Client: The target is a putative zinc ribbon domain-containing protein: MEEKYCQSCAMPMGDTDEMYGSNLDGTKNEDYCKYCYMEGTFTSDISMEKMIEVCVPHMVSANSAMNEDEARKMMKEFFPTLKRWKIG

The starting nanobody, numbered sequentially along its chain, is: EVQLVESGGGLVQPGRSLTLSCAASGFSISNVLMGWYRQAPGKQRELVAAIRLSLTNYADSVKGRFTISRDNAKNSIYLQMNSLRPEDTALYYCAAGRSLWTDEYDYWGQGTQVTVSS

A model of the two together, with the target as the first chain:
């Protein structure tokens, strides 16, 4: 029911396989989107904090009830729960 | 199957308080947009309060009087309504979006009536 989120950039994956990344063997990766993960590896080696800053403008443009400071605060709360950024 | 079931509405005098509850089933409320809307007779449905993660927002007409909250363990949201006024009279709906990152609400409850009258 609820959207699956990319475990790297938090973007919703949608209802089709179009946005999903790929494993080394070419199969769909269930955790990451195609912009973050292709052929079994992350497409970029950046910090969580830098990923958040890349995503902030996109989240604001998608949600008129939220300014950049609110979006950043929400993402700082959410991103540590994602598989890519979780410690442990 | 997704369900949202509101409760707690009633007839109250101005100045009094009510707490509305919304129990969700068929999905987890933890990482989606949740909200309370209301619709008075002859008026358009309007946002009252919304919550996603720790971020809340409110209609100007209810700020300082109403508080939205979430209990993930009970898969429920609440609306604490204090200092009720006759203009708060409406059918109150619980609503849910599919994600944290949208203004759109895809699922709606049937509503619970709140009537504020002296």
């Amino acid at each position: 029911m609820e959207e699956k989120y990319c475990q790297s950039c938090a973007m919703p994956m949608g209802d089709t396989d179009e946005m999903y990344g790929s494993n080394l063997d070419g199969t769909k990766n269930e955790d990451y989107c195609k912009y973050c993960y292709m052929e079994g590896t992350f497409t970029s080696d950046i910090s969580m904090e830098k990923m958040i800053e890349v995503c902030v403008p996109h989240m604001v443009s998608a949600n008129s009830a939220m300014n950049e400071d609110e979006a950043r605060k929400m993402m700082k709360e959410f991103f540590p729960t994602l598989k890519r950024w979780k410690i442990g | 199957e997704v369900q949202l079931v509101e409760s707690g509405g009633g007839l109250v005098q101005p100045g009094r308080s009510l707490t509305l509850s919304c129990a969700a089933s068929g999905f987890s409320i933890s990482n989606v947009l949740m909200g309370w809307y209301r619709q008075a007779p002859g008026k358009q449905r309007e946002l009252v309060a919304a919550i996603r993660l720790s971020l809340t927002n409110y209609a100007d007409s209810v700020k300082g009087r109403f508080t939205i909250s979430r209990d993930n363990a009970k898969n429920s949201i609440y609306l604490q309504m204090n200092s009720l006024r006759p203009e708060d009279t409406a059918l109150y709906y619980c609503a849910a979006g599919r994600s944290l990152w949208t203004d759109e609400y895809d699922y709606w409850g049937q509503g619970t009536q709140v009537t504020v009258s002296s």

Consultant: None of these binders has been made or tested, so all structures and outcomes are predictions.

Client: Does the nanobody bind the target better with Phe27Tyr/Arg52Phe?

Consultant: No, it is predicted to bind far worse. In the starting design, Phe27 in CDR1 rests on the target's Met1, while Arg52 in CDR2 hydrogen-bonds to target Asn63 and lies against Met66 and Met74. The variant has no reliable pose. Phenylalanine cannot supply that hydrogen bond, but either mutation could be responsible.

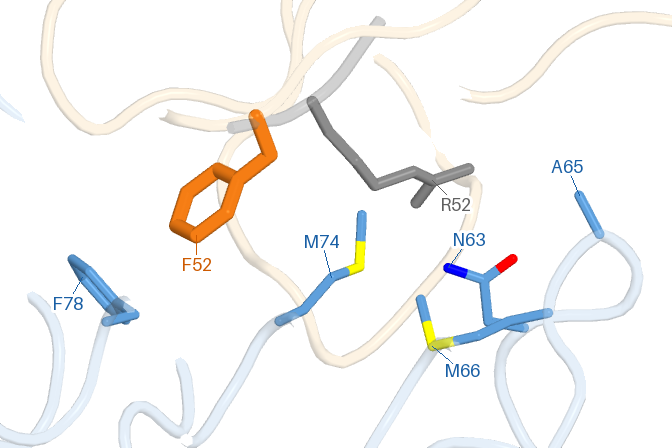
Arg52Phe, with the old side chain in gray, the new one in orange, and target residues including Asn63, Met66 and Met74 in blue. Throughout, dashed lines are the polar contacts of just the one model drawn; the discussion ignores those that don't recur across predictions.

Client: Is it true that Leu100Lys would leave binding unaffected?

Consultant: No, predicted binding drops sharply. Leu100 in CDR3 sits against the target's Tyr5 and Phe78, and its backbone hydrogen-bonds to Tyr5. With lysine, no convincing complex emerges, probably because a charge is costly to bury on this nonpolar surface.

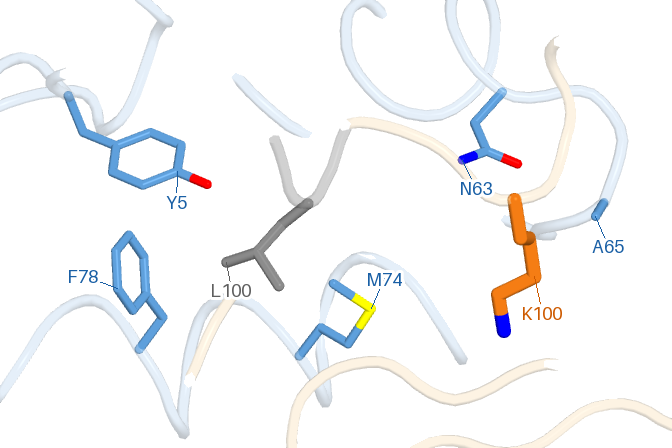
Leu100Lys laid onto the earlier pose, near target Tyr5, Met74 and Phe78.

Client: Is Val32Trp/Trp101Met harmful or helpful to the complex?

Consultant: Very harmful in the prediction, which leaves the binder's placement uncertain. Val32 in CDR1 only grazes the target. Trp101 in CDR3, however, contacts target Tyr5, Ala10, Pro12, Met59, Met74, Met75 and Phe78, and hydrogen-bonds to the Ala10 backbone. Methionine lacks both the broad ring and its hydrogen-bond donor, though added bulk at position 32 may also hurt.

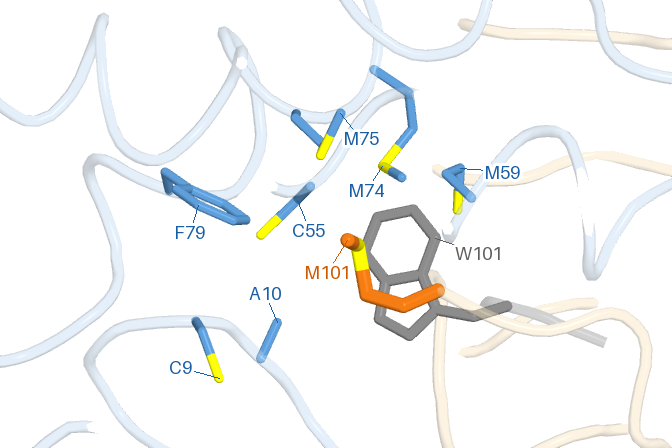
Trp101Met among target Ala10, Met59, Met74 and Met75.

Client: Does Phe27Met/Leu53Trp improve binding?

Consultant: No, the expected binding is much worse, with no dependable pose. Leu53 in CDR2 fits against the target helix carrying Met74, Glu77 and Phe78. Tryptophan may be too large there, but the binder also gives up the Phe27 ring that meets target Met1.

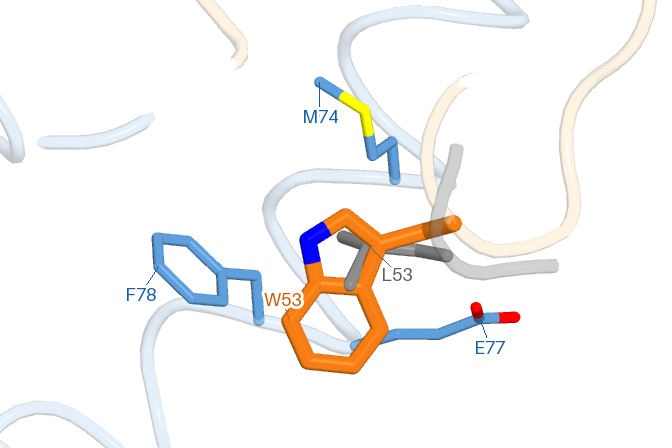
Leu53Trp beside target Met74, Glu77 and Phe78.

Client: Would Ser28Thr/Leu100Phe leave binding unchanged?

Consultant: No, predicted binding rises, and this variant becomes the baseline. Position 28 in CDR1 only brushes target Glu2 with either side chain. Phe100 gives up leucine's contacts with target Tyr5, keeps Phe78, and reaches Ala10, Met59, Met74, Met75 and Phe79. The binder's Trp101 gains contact with target Met11 and a hydrogen bond to the Cys9 backbone, while binder Phe27 and Arg52 lose target Met1 and Met66, respectively. An aromatic ring filling a methionine-rich hollow is the likely explanation, although the mutations are not separated.

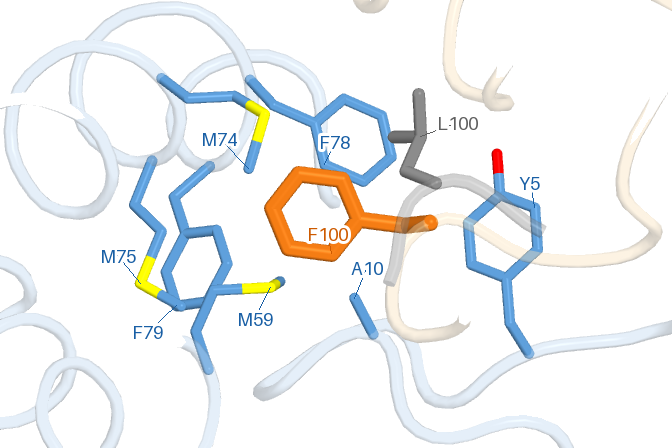
Leu100Phe with target Tyr5, Ala10, Met59, Met74, Met75, Phe78 and Phe79.

Client: Does Asn57Lys/Trp101Tyr harm or help the complex?

Consultant: It is predicted to help, so both mutations join the baseline. Asn57 in CDR2 has no lasting contact, whereas Lys57 forms a salt bridge with target Glu70 and hydrogen-bonds to the Ala65 backbone. Tyr101 preserves most of tryptophan's role, including hydrogen bonds with target Cys9 and Asn63, but loses the Cys55 contact and the Ala10 hydrogen bond. The new charge pair plausibly drives the gain, though tyrosine may contribute.

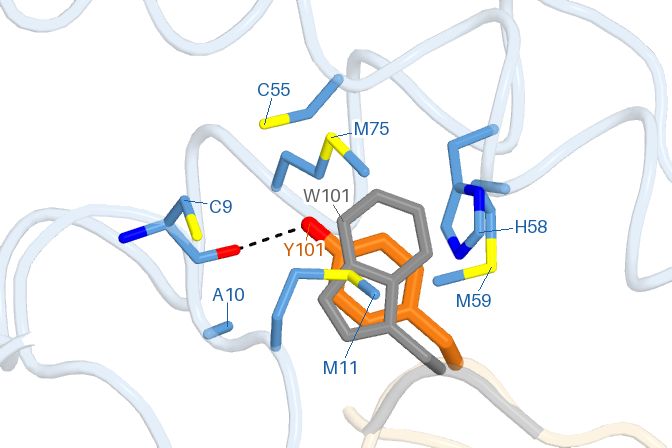
Trp101Tyr near target Cys9, Ala10, Met11, His58 and Met59.

Client: Is binding better with Leu55Lys/Phe100Tyr?

Consultant: No, it is computed to be far worse, and no clear pose is found. Leu55 in CDR2 lies against target Glu70 and Met74, and the binder's Phe100 occupies the hydrophobic hollow. Both mutations add polar groups, so a buried hydroxyl or lost leucine packing could explain the result.

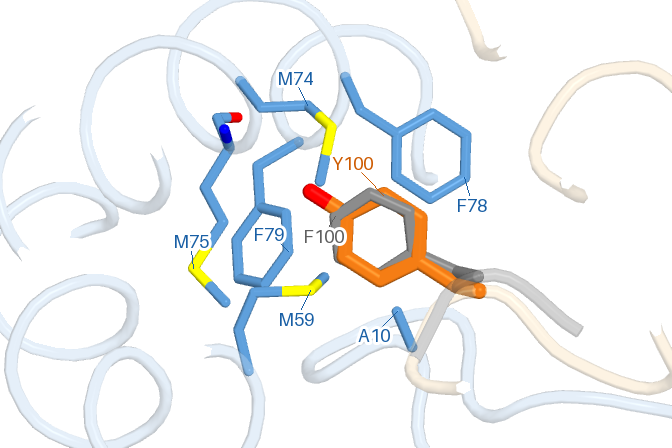
Phe100Tyr among target Met59, Met74, Met75 and Phe78.

Client: Is it true that Phe27Lys/Tyr101Val would make no difference?

Consultant: No, modelled binding falls steeply. Val101 touches target Pro12 and Met59 and keeps its backbone hydrogen bond to Asn63, but loses Ala10, Met11, His58, Met75 and the Cys9 bond. It seems too short to replace the ring. Lys27 trades phenylalanine's packing against target Glu2 for a faint contact with Glu3, and binder Ser99 loses target Pro12.

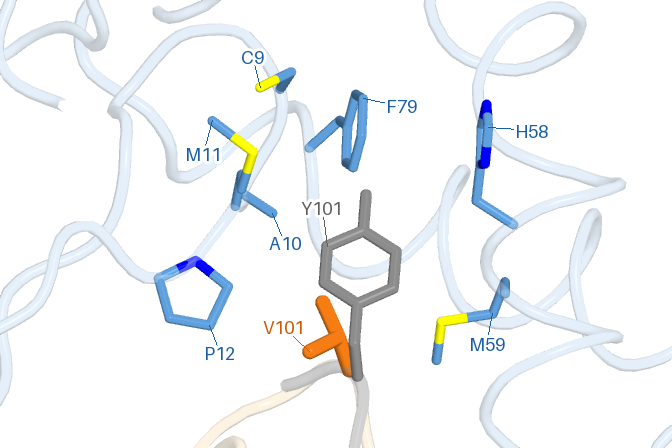
Tyr101Val near target Cys9, Met11, Pro12, His58 and Met59.

Client: Is Ser99Asn harmful or helpful?

Consultant: Helpful, by prediction, and it is carried into the baseline. This CDR3 residue leans on target Pro12 both before and after, so the contacts do not explain the gain.

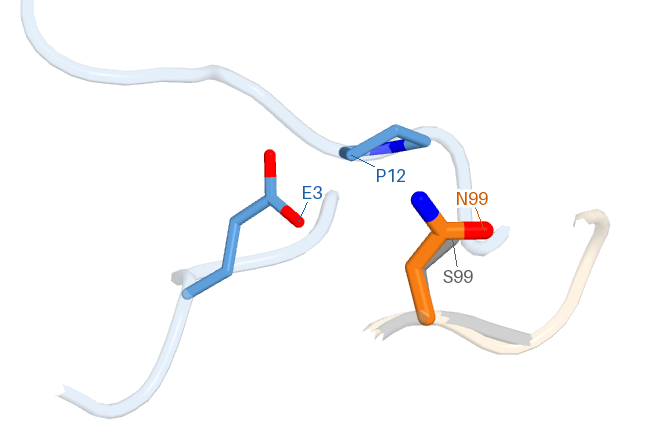
Ser99Asn beside target Glu3 and Pro12.

Client: Does the nanobody bind better with Asn31Gln?

Consultant: No, predicted binding is worse. Either amide at this CDR1 position contacts target Phe78. The binder even adds contacts, from Arg98 to target Met1 and Glu3 and from Tyr101 to target Cys55. These changes leave the decline unexplained, and show that more contacts need not mean a better design.

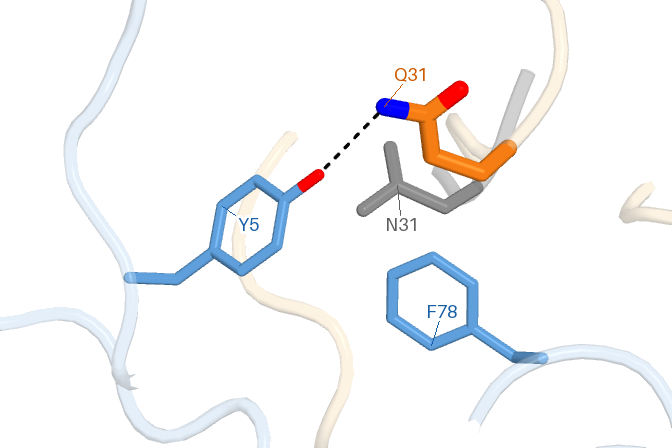
Asn31Gln beside target Tyr5 and Phe78.

Client: Would binding be unaffected by Lys57Tyr?

Consultant: No, it is expected to drop greatly, and the pose becomes uncertain. Tyrosine cannot reproduce lysine's salt bridge to target Glu70 and may also miss the Ala65 backbone. As a lone mutation, this supports the value of lysine here, though the ring's bulk could matter as well as the lost charge.

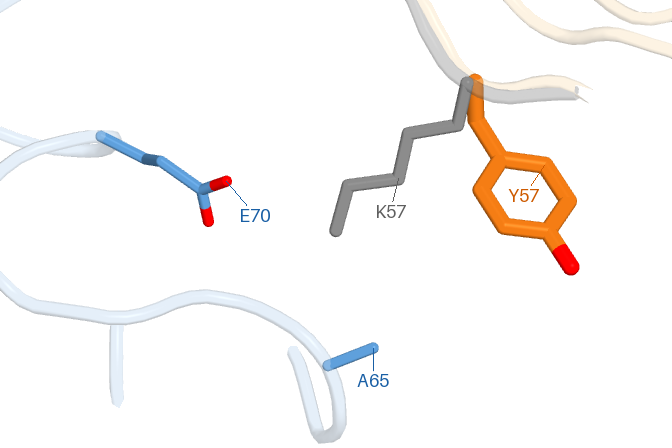
Lys57Tyr laid onto the earlier pose, near target Ala65 and Glu70.

Client: Is Tyr101Pro/Asp103Gly harmful or helpful to the complex?

Consultant: Strongly harmful in the model, with no trustworthy pose. Proline removes the aromatic ring at 101. Glycine removes the side chain of CDR3's Asp103, which rests against target Asn63 and hydrogen-bonds to the Ser64 backbone. Both could also reshape the loop, since proline restricts a backbone and glycine loosens it.

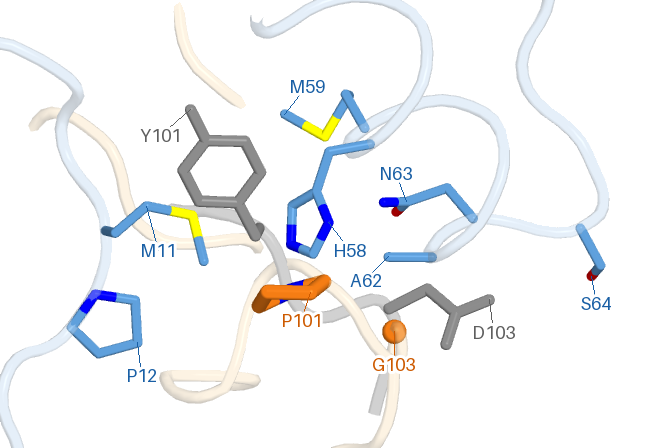
Tyr101Pro/Asp103Gly laid onto the earlier pose, near target Met11, His58, Met59, Asn63 and Ser64.

Client: Does Arg52Glu/Leu55Phe give better binding?

Consultant: No, the prediction is far worse and offers no settled arrangement. The binder's Arg52 hydrogen-bonds to target Asn63 and contacts Met74, while its Leu55 touches target Glu70. Reversing the charge near that acidic residue could cause repulsion, and phenylalanine may crowd the helix.

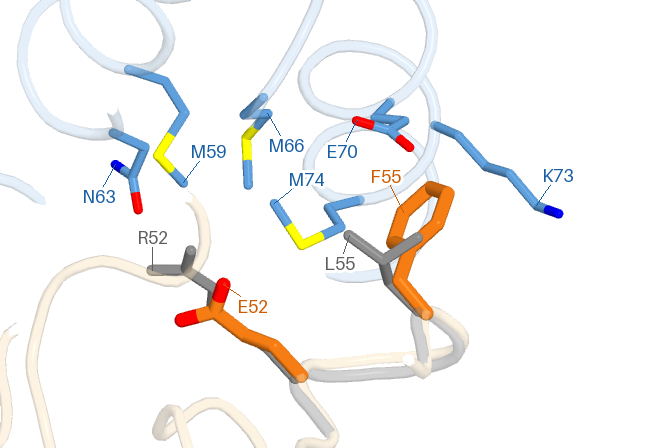
Arg52Glu/Leu55Phe laid onto the earlier pose, near target Asn63, Glu70 and Met74.

Client: Is it true that Thr28Arg/Arg98Ala would leave binding as it is?

Consultant: No, computed binding drops. Before and after, position 28 only skims target Glu2, and position 98 in CDR3 only skims target Glu3. The binder's Phe100 loses target Ala10, so the loop may shift, but the direct contacts explain little.

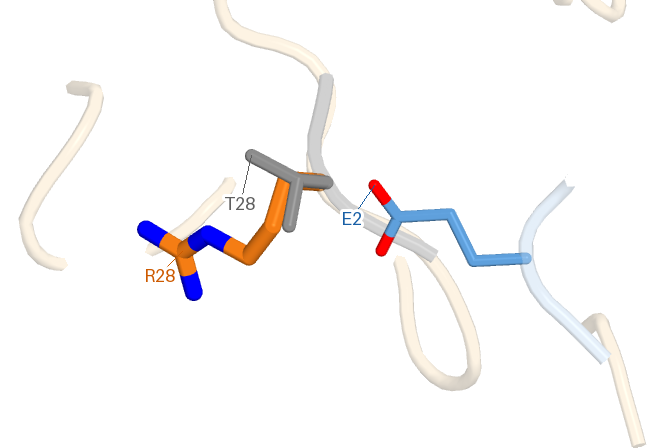
Thr28Arg beside target Glu2.

Client: Does Asn31Leu/Tyr101Arg hurt or help?

Consultant: It is predicted to hurt badly, leaving no credible pose. Arginine brings a charge to where Tyr101 nestles among target Ala10, Met11, His58, Met59 and Met75, a mostly nonpolar setting. Replacing the binder's Asn31 beside target Phe78 may add to the cost, since even glutamine is disfavored there.

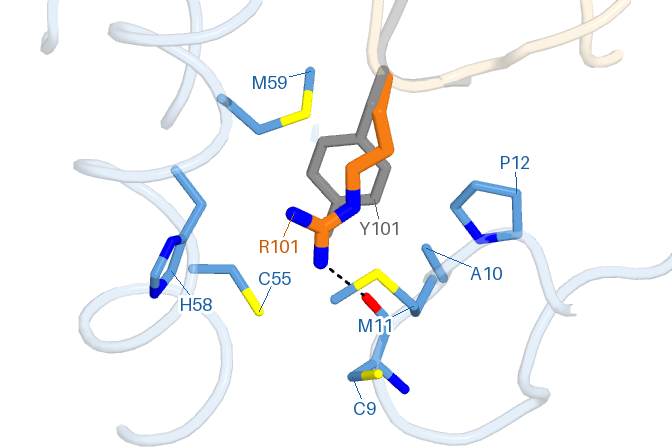
Tyr101Arg near target Ala10, Met11, His58 and Met59.

Client: Does the nanobody bind better with Leu55Val/Phe100Leu?

Consultant: No, modelled binding is much worse. Val55 keeps target Glu70 and adds Lys73 and Met74. Leu100 returns to target Tyr5 and retains Met74 and Phe78, but loses Ala10, Met59 and Met75. The binder's Tyr101 also loses target His58, and its Asp103 loses the bond to target Ser64. This suggests that leucine underfills the hollow, though valine may share the blame.

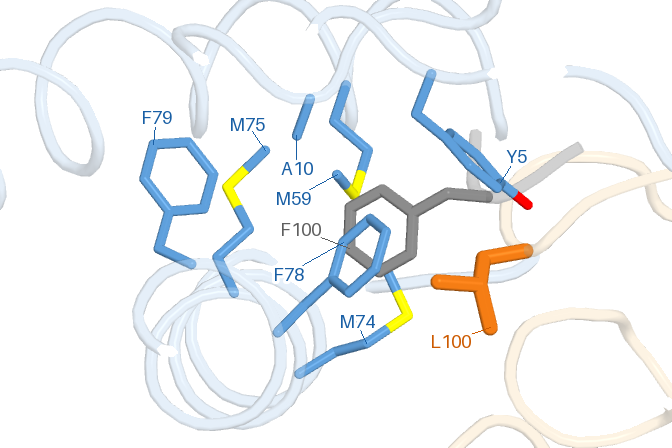
Phe100Leu with target Tyr5, Ala10, Met59, Met74, Met75 and Phe78.

Client: Would Arg52Lys/Tyr101Phe leave binding unaffected?

Consultant: No, predicted binding falls a long way, and the binder cannot be placed reliably. Phenylalanine lacks the hydroxyl that tyrosine offers to the target's Cys9 backbone. Lysine keeps arginine's charge but may miss its hydrogen bond to target Asn63. Either loss could matter, however conservative the mutations look.

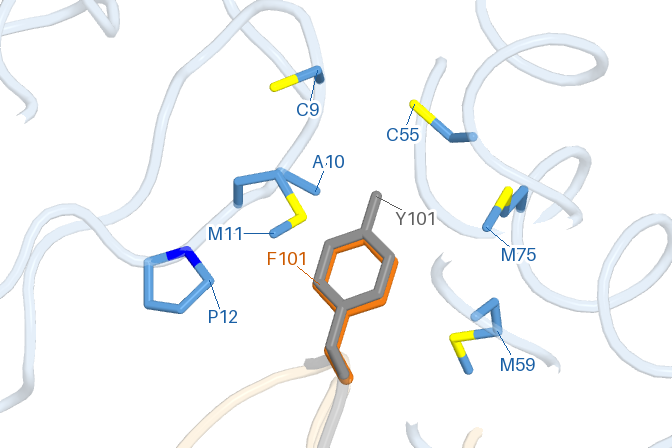
Tyr101Phe near target Cys9, Ala10, Met11 and Met59.

Client: Which design is best overall?

Consultant: The one carrying Ser28Thr/Asn57Lys/Ser99Asn/Leu100Phe/Trp101Tyr. It is predicted to bind far better than the start, with a confidently modelled interface.

Its sequence is: EVQLVESGGGLVQPGRSLTLSCAASGFTISNVLMGWYRQAPGKQRELVAAIRLSLTKYADSVKGRFTISRDNAKNSIYLQMNSLRPEDTALYYCAAGRNFYTDEYDYWGQGTQVTVSS

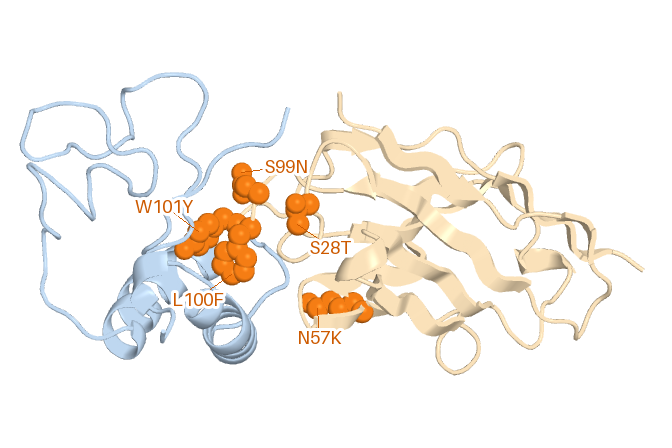
The final complex, with the target in pale blue, the binder in pale orange, and side chains that differ from the start as orange spheres.

Client: What does this target want from a binder?

Consultant: The predictions favor two neighboring aromatics in CDR3. Phe100 fills the hollow lined by target Ala10, Met59, Met74, Met75 and Phe78, and Tyr101 combines ring packing with a hydrogen bond to the target's Cys9 backbone.

Around that core they favor polar links from binder to target: Lys57 to Glu70 and Ala65, Arg52 to Asn63, Ser54 to Glu77, and Asp103 to Ser64. Binder leucines 53 and 55 cover the adjoining helix, and asparagine is preferred over glutamine at 31 and over serine at 99, for unclear reasons.

The clearest things to avoid are lysine at 100 and trading Lys57 for tyrosine. Paired mutations also argue, less directly, against a hydroxyl or a smaller side chain at 100, losing the ring or its hydrogen-bond donor at 101, replacing Arg52, and adding bulk at 53 or 55.